Designing a minibinder against L-threonylcarbamoyladenylate synthase

An isoleucine on a strand of the target lay where the binder's opening loop and its first and third helices converged. That target was L-threonylcarbamoyladenylate synthase, or possibly one domain of it, from unclassified Eubacteriales, and the binder had 63 residues. All structures and changes in binding described here were predicted, and none was measured.

Target sequence: MYNREEECIILDSKKLNTYDIDNISTMLEQGRIVVFPTETVYGMACNGCNIESVKKIYHIKRREYEKPMMILIGNMGDLYKYIDIVEENTKKLIEKFWPGPLSLILKKSNLIPDYITNGSDKVCIRYTSNKVAQLIINKCDFPVVVTSANISNYENCQKLEQIVAQFKMNVDLYIEGGPIERNIPSTIVEVDKNEIKLIREGVIKEEEIYKCIQL

Starting binder: MKKRRYFRDLPVEEQLKIFRKKFGLENLKTNEELEEFLKKNPEYRPIFLFLFGAPSLEEVFKQ

The two are predicted to dock like this:
Amino acid sequence: MYNREEECIILDSKKLNTYDIDNISTMLEQGRIVVFPTETVYGMACNGCNIESVKKIYHIKRREYEKPMMILIGNMGDLYKYIDIVEENTKKLIEKFWPGPLSLILKKSNLIPDYITNGSDKVCIRYTSNKVAQLIINKCDFPVVVTSANISNYENCQKLEQIVAQFKMNVDLYIEGGPIERNIPSTIVEVDKNEIKLIREGVIKEEEIYKCIQL
Amino acid sequence: MKKRRYFRDLPVEEQLKIFRKKFGLENLKTNEELEEFLKKNPEYRPIFLFLFGAPSLEEVFKQ
């Protein structure tokens, strides 16, 4: 089927009101795929409790099924909803870097479906600092699954127009937040039995992570 | 570099065409048919008004 860029639905984040935010969250609830900005990259998001939406993201991204996706949250209350154990080193990292470009791999609660984590008892989670993303996510009564808005193994897209060219009408709604200057993903740290493991060095450098937990 | 067009800045007739295609409503050939569909199917109304940035169906279809 031919997909045209001119037929994509793109809204300006600067012109969204409260009713718009409510309706974006309703689109996610109904299984639609939405692209919105974050502080690191544009995110492609869906309702984590809708397996067909999750499968569609894997398909349109050409993402390997074994690669789990992450959860974005817009408030600290959601951390305690989706995560079973928040250990002392987790608290230190959160106090220093959240909201912000740190992703944590932590033991999930039963509210996170196992297909999100490819059967693992741990989920990758981040409290985004992007205000538009926070507003949308805070209206969602479900885990918001996100991944970078680019075809897998292609370079990250800094501008929404690049994302629109790749996915066209396969994404139901694009939210324009301007170019994202940083082309560096979040740093990923696993906390297990209060020990930390650096999984990916991104915006936050390894030395900043270790310095934080020494205090 | 091509200038991006926001949905809400498009002419109404173009917005309506895109909406029909996205939601599988291309069988509704006239604006009267589409408006009647939206009145009879209230689950589509909030999404429609949201996308168009409009307070009511009347505001969209009076044009």

The isoleucine was target I9, touched by binder F7, I18 and L51. Binder F7 also made a backbone hydrogen bond with target I10, while the binder's third helix rested against a target helix. Each trial mutated the working design, the best binder up to that point.

Trial 1. Our calculations indicated that L51→M strongly disfavored complex formation. The methionine, in the binder's third helix, still touched target I9, but binder I18 lost its contact with that residue. A longer, unbranched side chain may have disturbed the fit around the isoleucine.

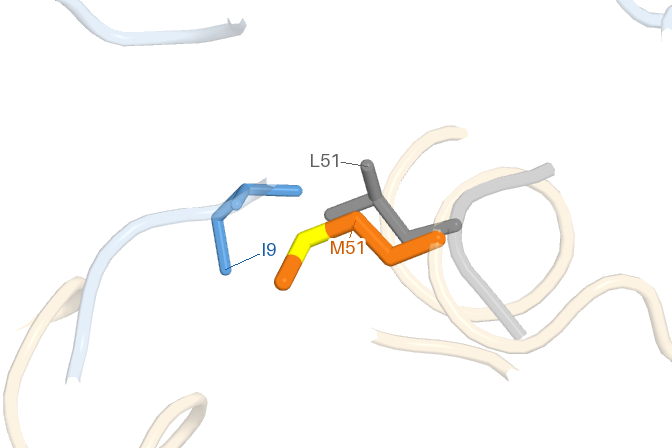
L51→M beside target I9, with the old side chain in gray, the new one in orange and target residues in blue. Here and below, any dashes link polar atoms that lie close in one sampled model; the text follows the consensus of the predictions, so the two can differ.

Trial 2. Compared with the working design, the binder carrying R4→H and L51→Q showed a large loss of predicted affinity. The loop arginine had touched target I10, and the leucine target I9. The variant could not be placed reliably. A polar amide plausibly suited I9 poorly, but the two effects could not be separated.

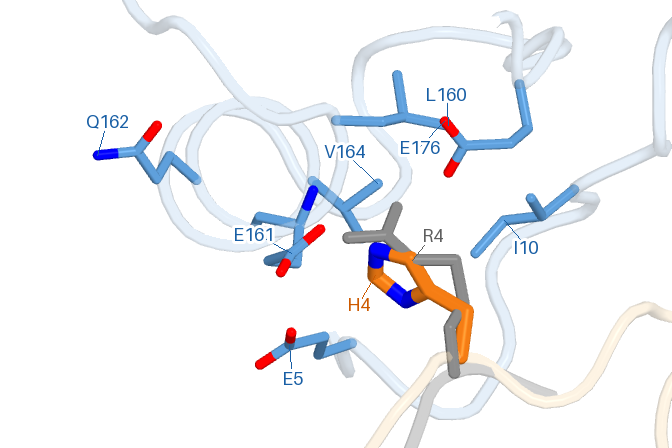
R4→H with nearby target residues, including I10, L160, E161 and E176.

Trial 3. The modelled grip of the L51→A variant loosened sharply. Again no dependable complex emerged. Alanine was probably too short to cover target I9, and with methionine also failing, the position seemed to need leucine's shape as well as its nonpolar character.

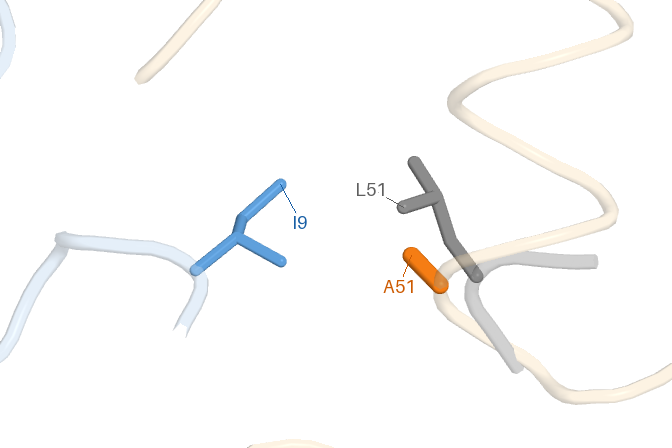
L51→A beside target I9.

Trial 4. Together, M1→G and R8→S greatly weakened predicted binding. In the binder's opening loop, M1 had made no lasting contact, whereas R8 had lain against target L11 and formed a salt bridge with target D20. The variant's placement was uncertain. Losing the arginine was the likelier cause, though it was not tested alone.

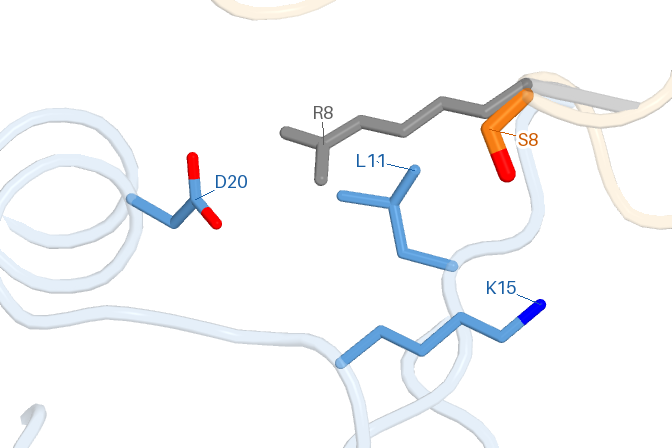
R8→S with target L11, K15 and D20.

Trial 5. With R5→L and I18→L, the computed result was far worse than for the working design. Loop position 5 went from grazing target I10 to touching target Y2. In the first helix, position 18 kept target E7 but exchanged I9 for E6. Uncovering I9 may have hurt, although either mutation could have been responsible.

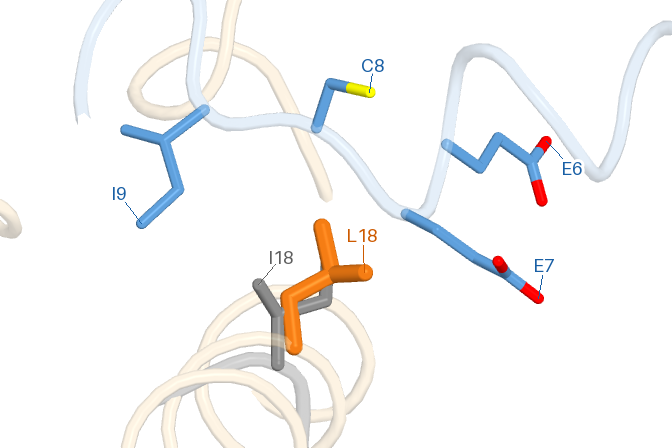
I18→L with target E6, E7, C8 and I9.

Trial 6. The calculations suggested that F50→Y heavily disfavored the complex. From the third helix, the phenylalanine had nestled among target L11, D20, N23, I24, M27 and L173. With tyrosine, no reliable arrangement was found. This largely nonpolar pocket probably had no room for a hydroxyl, or no suitable partner for it.

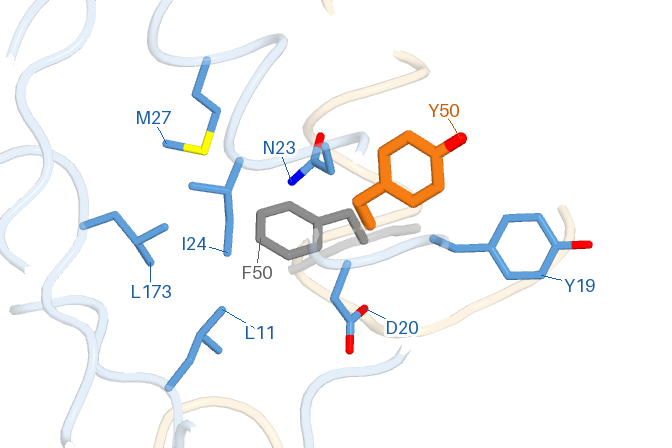
F50→Y among target L11, D20, N23, I24, M27 and L173.

Trial 7. Relative to the working design, the binder carrying R4→L gained predicted affinity. The arginine had touched only target I10, while leucine reached target L160, E161 and E176. Binder Y6 gained a hydrogen bond to target E176, and binder F50 lost contact with target M27. A smaller, nonpolar residue may have sat more comfortably here than arginine. This variant became the working design.

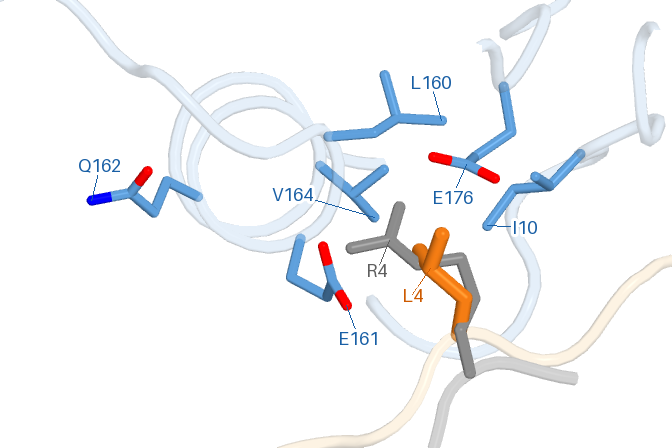
R4→L with target I10, L160, E161, V164 and E176.

Trial 8. The predicted grip of the variant with K22→Q and N31→D tightened. In the first helix, glutamine kept lysine's contact with target I9 and hydrogen bond to the target M169 backbone, packed against M169, and replaced the salt bridge to target D172 with a hydrogen bond. Position 31, in the second helix, stayed clear of the target. The salt bridge with target E7 passed from binder K21 to binder R5, and K21 no longer approached the like-charged target R4. Binder E14 drew near target E7, and binder I47 reached target T26. Neither mutation could take sole credit, and both were carried forward.

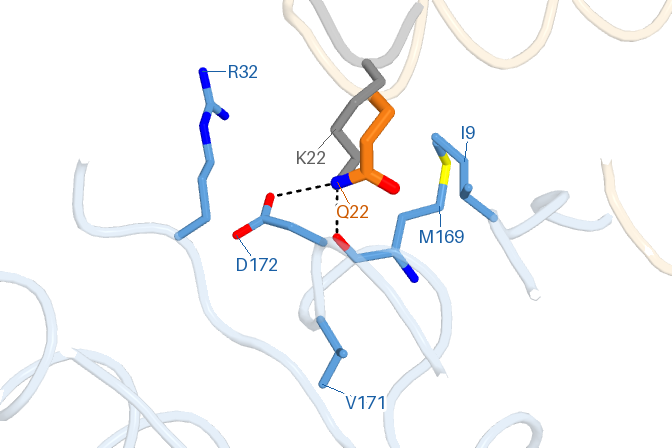
K22→Q with target I9, R32, M169, V171 and D172.

Trial 9. R5→K and E14→Q left predicted binding about as it was. Lysine gave up the salt bridge with target E7 and merely brushed target I10, while glutamine removed a first-helix negative charge near E7. A lost attraction and a relieved repulsion may have cancelled, or both may have mattered little. The hydrogen bond from binder Y6 to target E176 also disappeared. The working design stood.

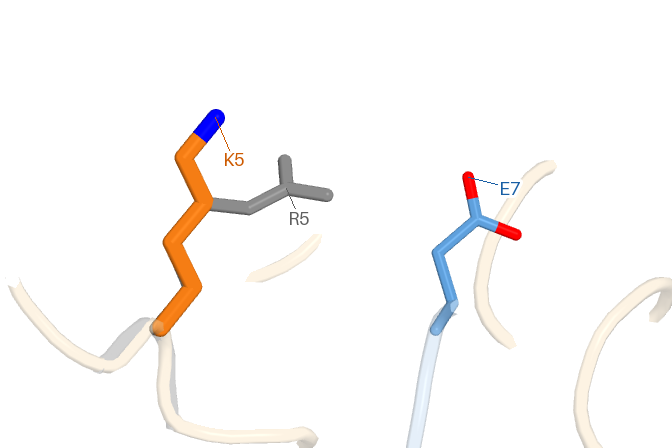
R5→K beside target E7.

Trial 10. The pair E14→Q and I18→V came out equivalent to the working design in the calculations. Glutamine rested against target E7 without the charge repulsion, and valine kept isoleucine's contacts with target E7 and I9. Unlike leucine, valine shares isoleucine's branching near the backbone, which may have preserved the fit. Neither mutation was kept.

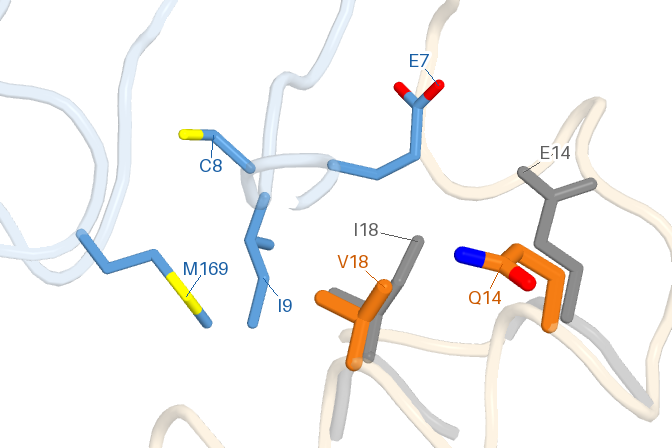
I18→V and E14→Q with target E7, C8, I9 and M169.

Trial 11. Our modelling indicated that R5→K with P55→K was neutral toward complex formation. Binder position 5 again lost its salt bridge to target E7, and loop position 55 made no persistent contact before or after. Since E14 was retained this time, the bridge appeared dispensable even with that repulsion unrelieved. The working design was unchanged.

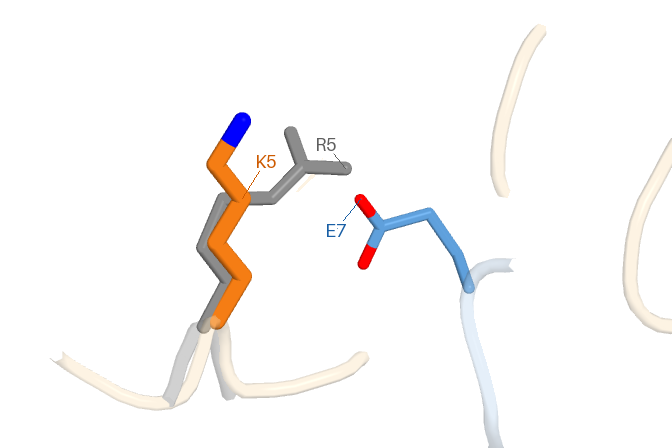
R5→K next to target E7.

Trial 12. Against the working design, the binder carrying K21→L and F23→W lost predicted affinity. In the first helix, leucine still touched target M169, and tryptophan added target M27 to the existing contact with target R32. However, binder L4 lost target E176, and binder Y6 lost both target L11 and its hydrogen bond to E176. The bulkier ring may have shifted the binder, but the leucine could also have contributed.

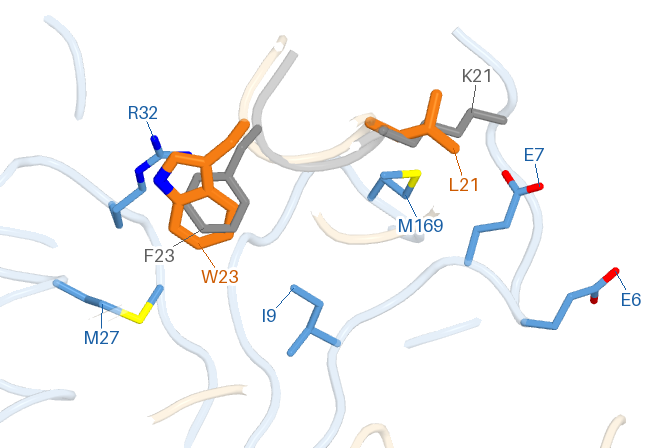
F23→W and K21→L with target E7, I9, M27, R32 and M169.

Trial 13. The computed grip of the I47→L variant neither tightened nor loosened. This third-helix position kept target M27 and gave up target T26, while binder F23 reached target I9. Either nonpolar shape apparently served against the methionine, and isoleucine stayed.

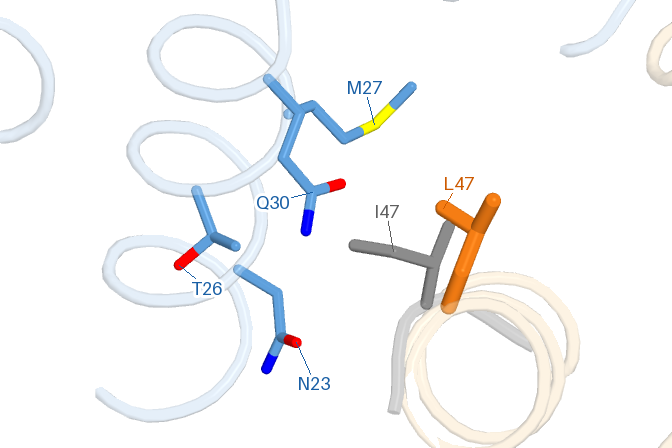
I47→L with target N23, T26, M27 and Q30.

Trial 14. L49→I in the binder weakened predicted binding severely. The leucine had only grazed target Y19, so losing that contact hardly explained the result. Binder I47, however, also came away from target T26 and M27. Isoleucine, which suits helices less well than leucine, may have altered how the third helix sat.

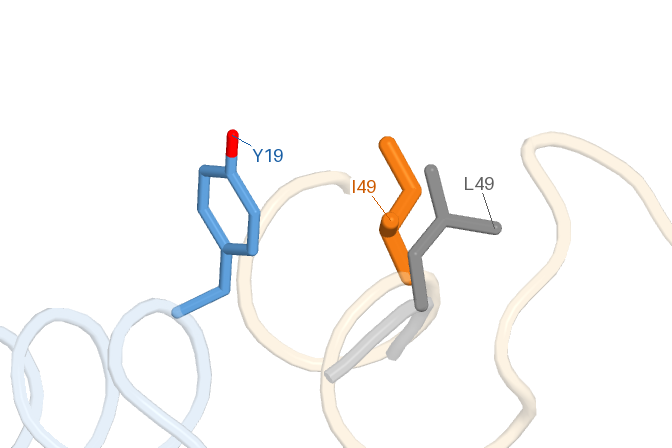
L49→I near target Y19.

Trial 15. For L4→P, the prediction roughly matched that of the working design. Proline kept target I10 but lost L160, E161 and E176, and the hydrogen bond from binder Y6 to target E176 went too. The earlier gain from leucine may therefore have owed more to replacing arginine than to the added contacts. Leucine was retained.

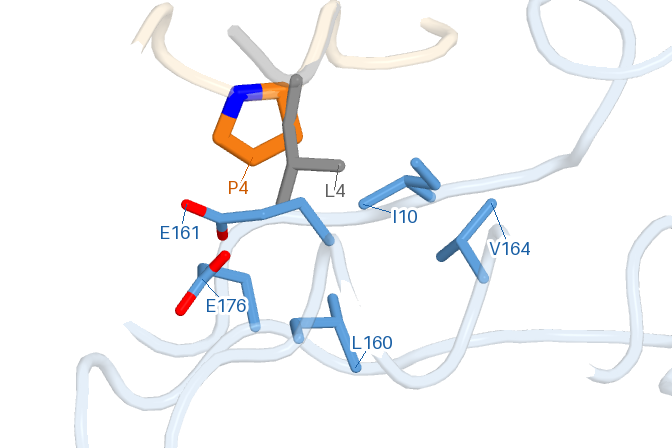
L4→P with target I10, L160, E161, V164 and E176.

Trial 16. By our calculations, E43→Y with I47→V neither favored nor disfavored the complex. The loop glutamate had scarcely reached target Q30, whereas tyrosine packed against it and made hydrogen bonds involving the backbone. Valine kept target M27 but lost target T26. The new contacts at the rim brought no net benefit, and the pair was not adopted.

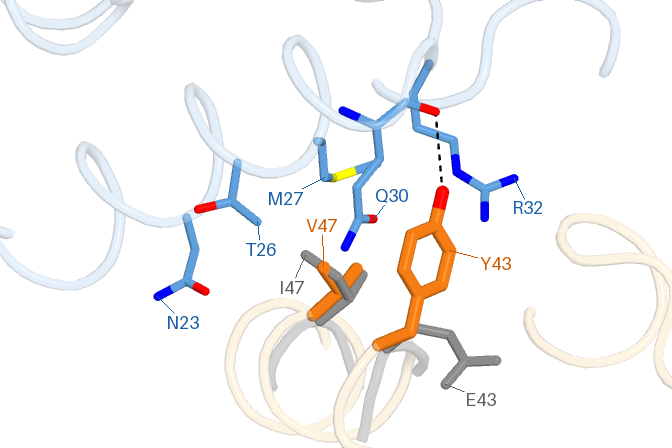
I47→V and E43→Y with target N23, T26, M27, Q30 and R32.

The best binder overall was the working design from trial 8, carrying R4→L, K22→Q and N31→D. Its interface was modelled with confidence, and its predicted binding was far better than that of the starting design.

Final binder: MKKLRYFRDLPVEEQLKIFRKQFGLENLKTDEELEEFLKKNPEYRPIFLFLFGAPSLEEVFKQ

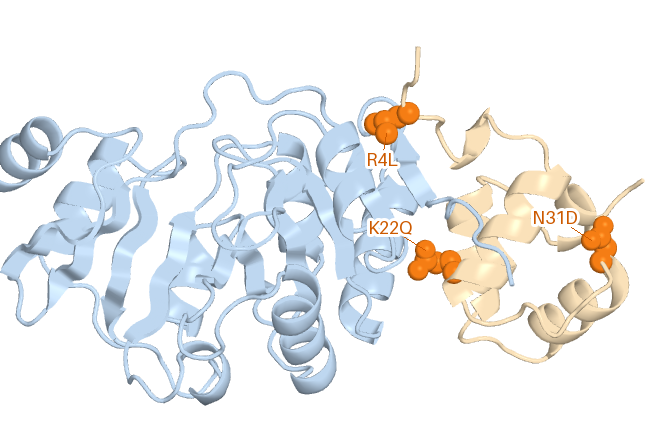
The whole final complex, with the target in pale blue, the binder in pale orange and the side chains that differ from the start as orange spheres.

So what did this target want? The predictions favored a closely fitted nonpolar core: phenylalanine at binder position 50 in the pocket around target L11, I24 and L173, leucine at 51 against target I9, and isoleucine or valine at 18 beside it. Leucine at 49 seemed to support this arrangement, while 47 accepted isoleucine, leucine or valine against target M27.

Along the target strand, the favored designs kept binder Y6 and F7, which were never varied, and R8 paired with target D20. They had a compact nonpolar residue at binder position 4, and glutamine at 22 facing target M169 and D172, introduced together with aspartate at 31. Charge changes near target E7 and added contacts at target Q30 offered no predicted gain. The calculations argued against tyrosine at 50, isoleucine at 49, the replacements tried at 51, and the combinations that removed R8, put leucine at 18 or put tryptophan at 23.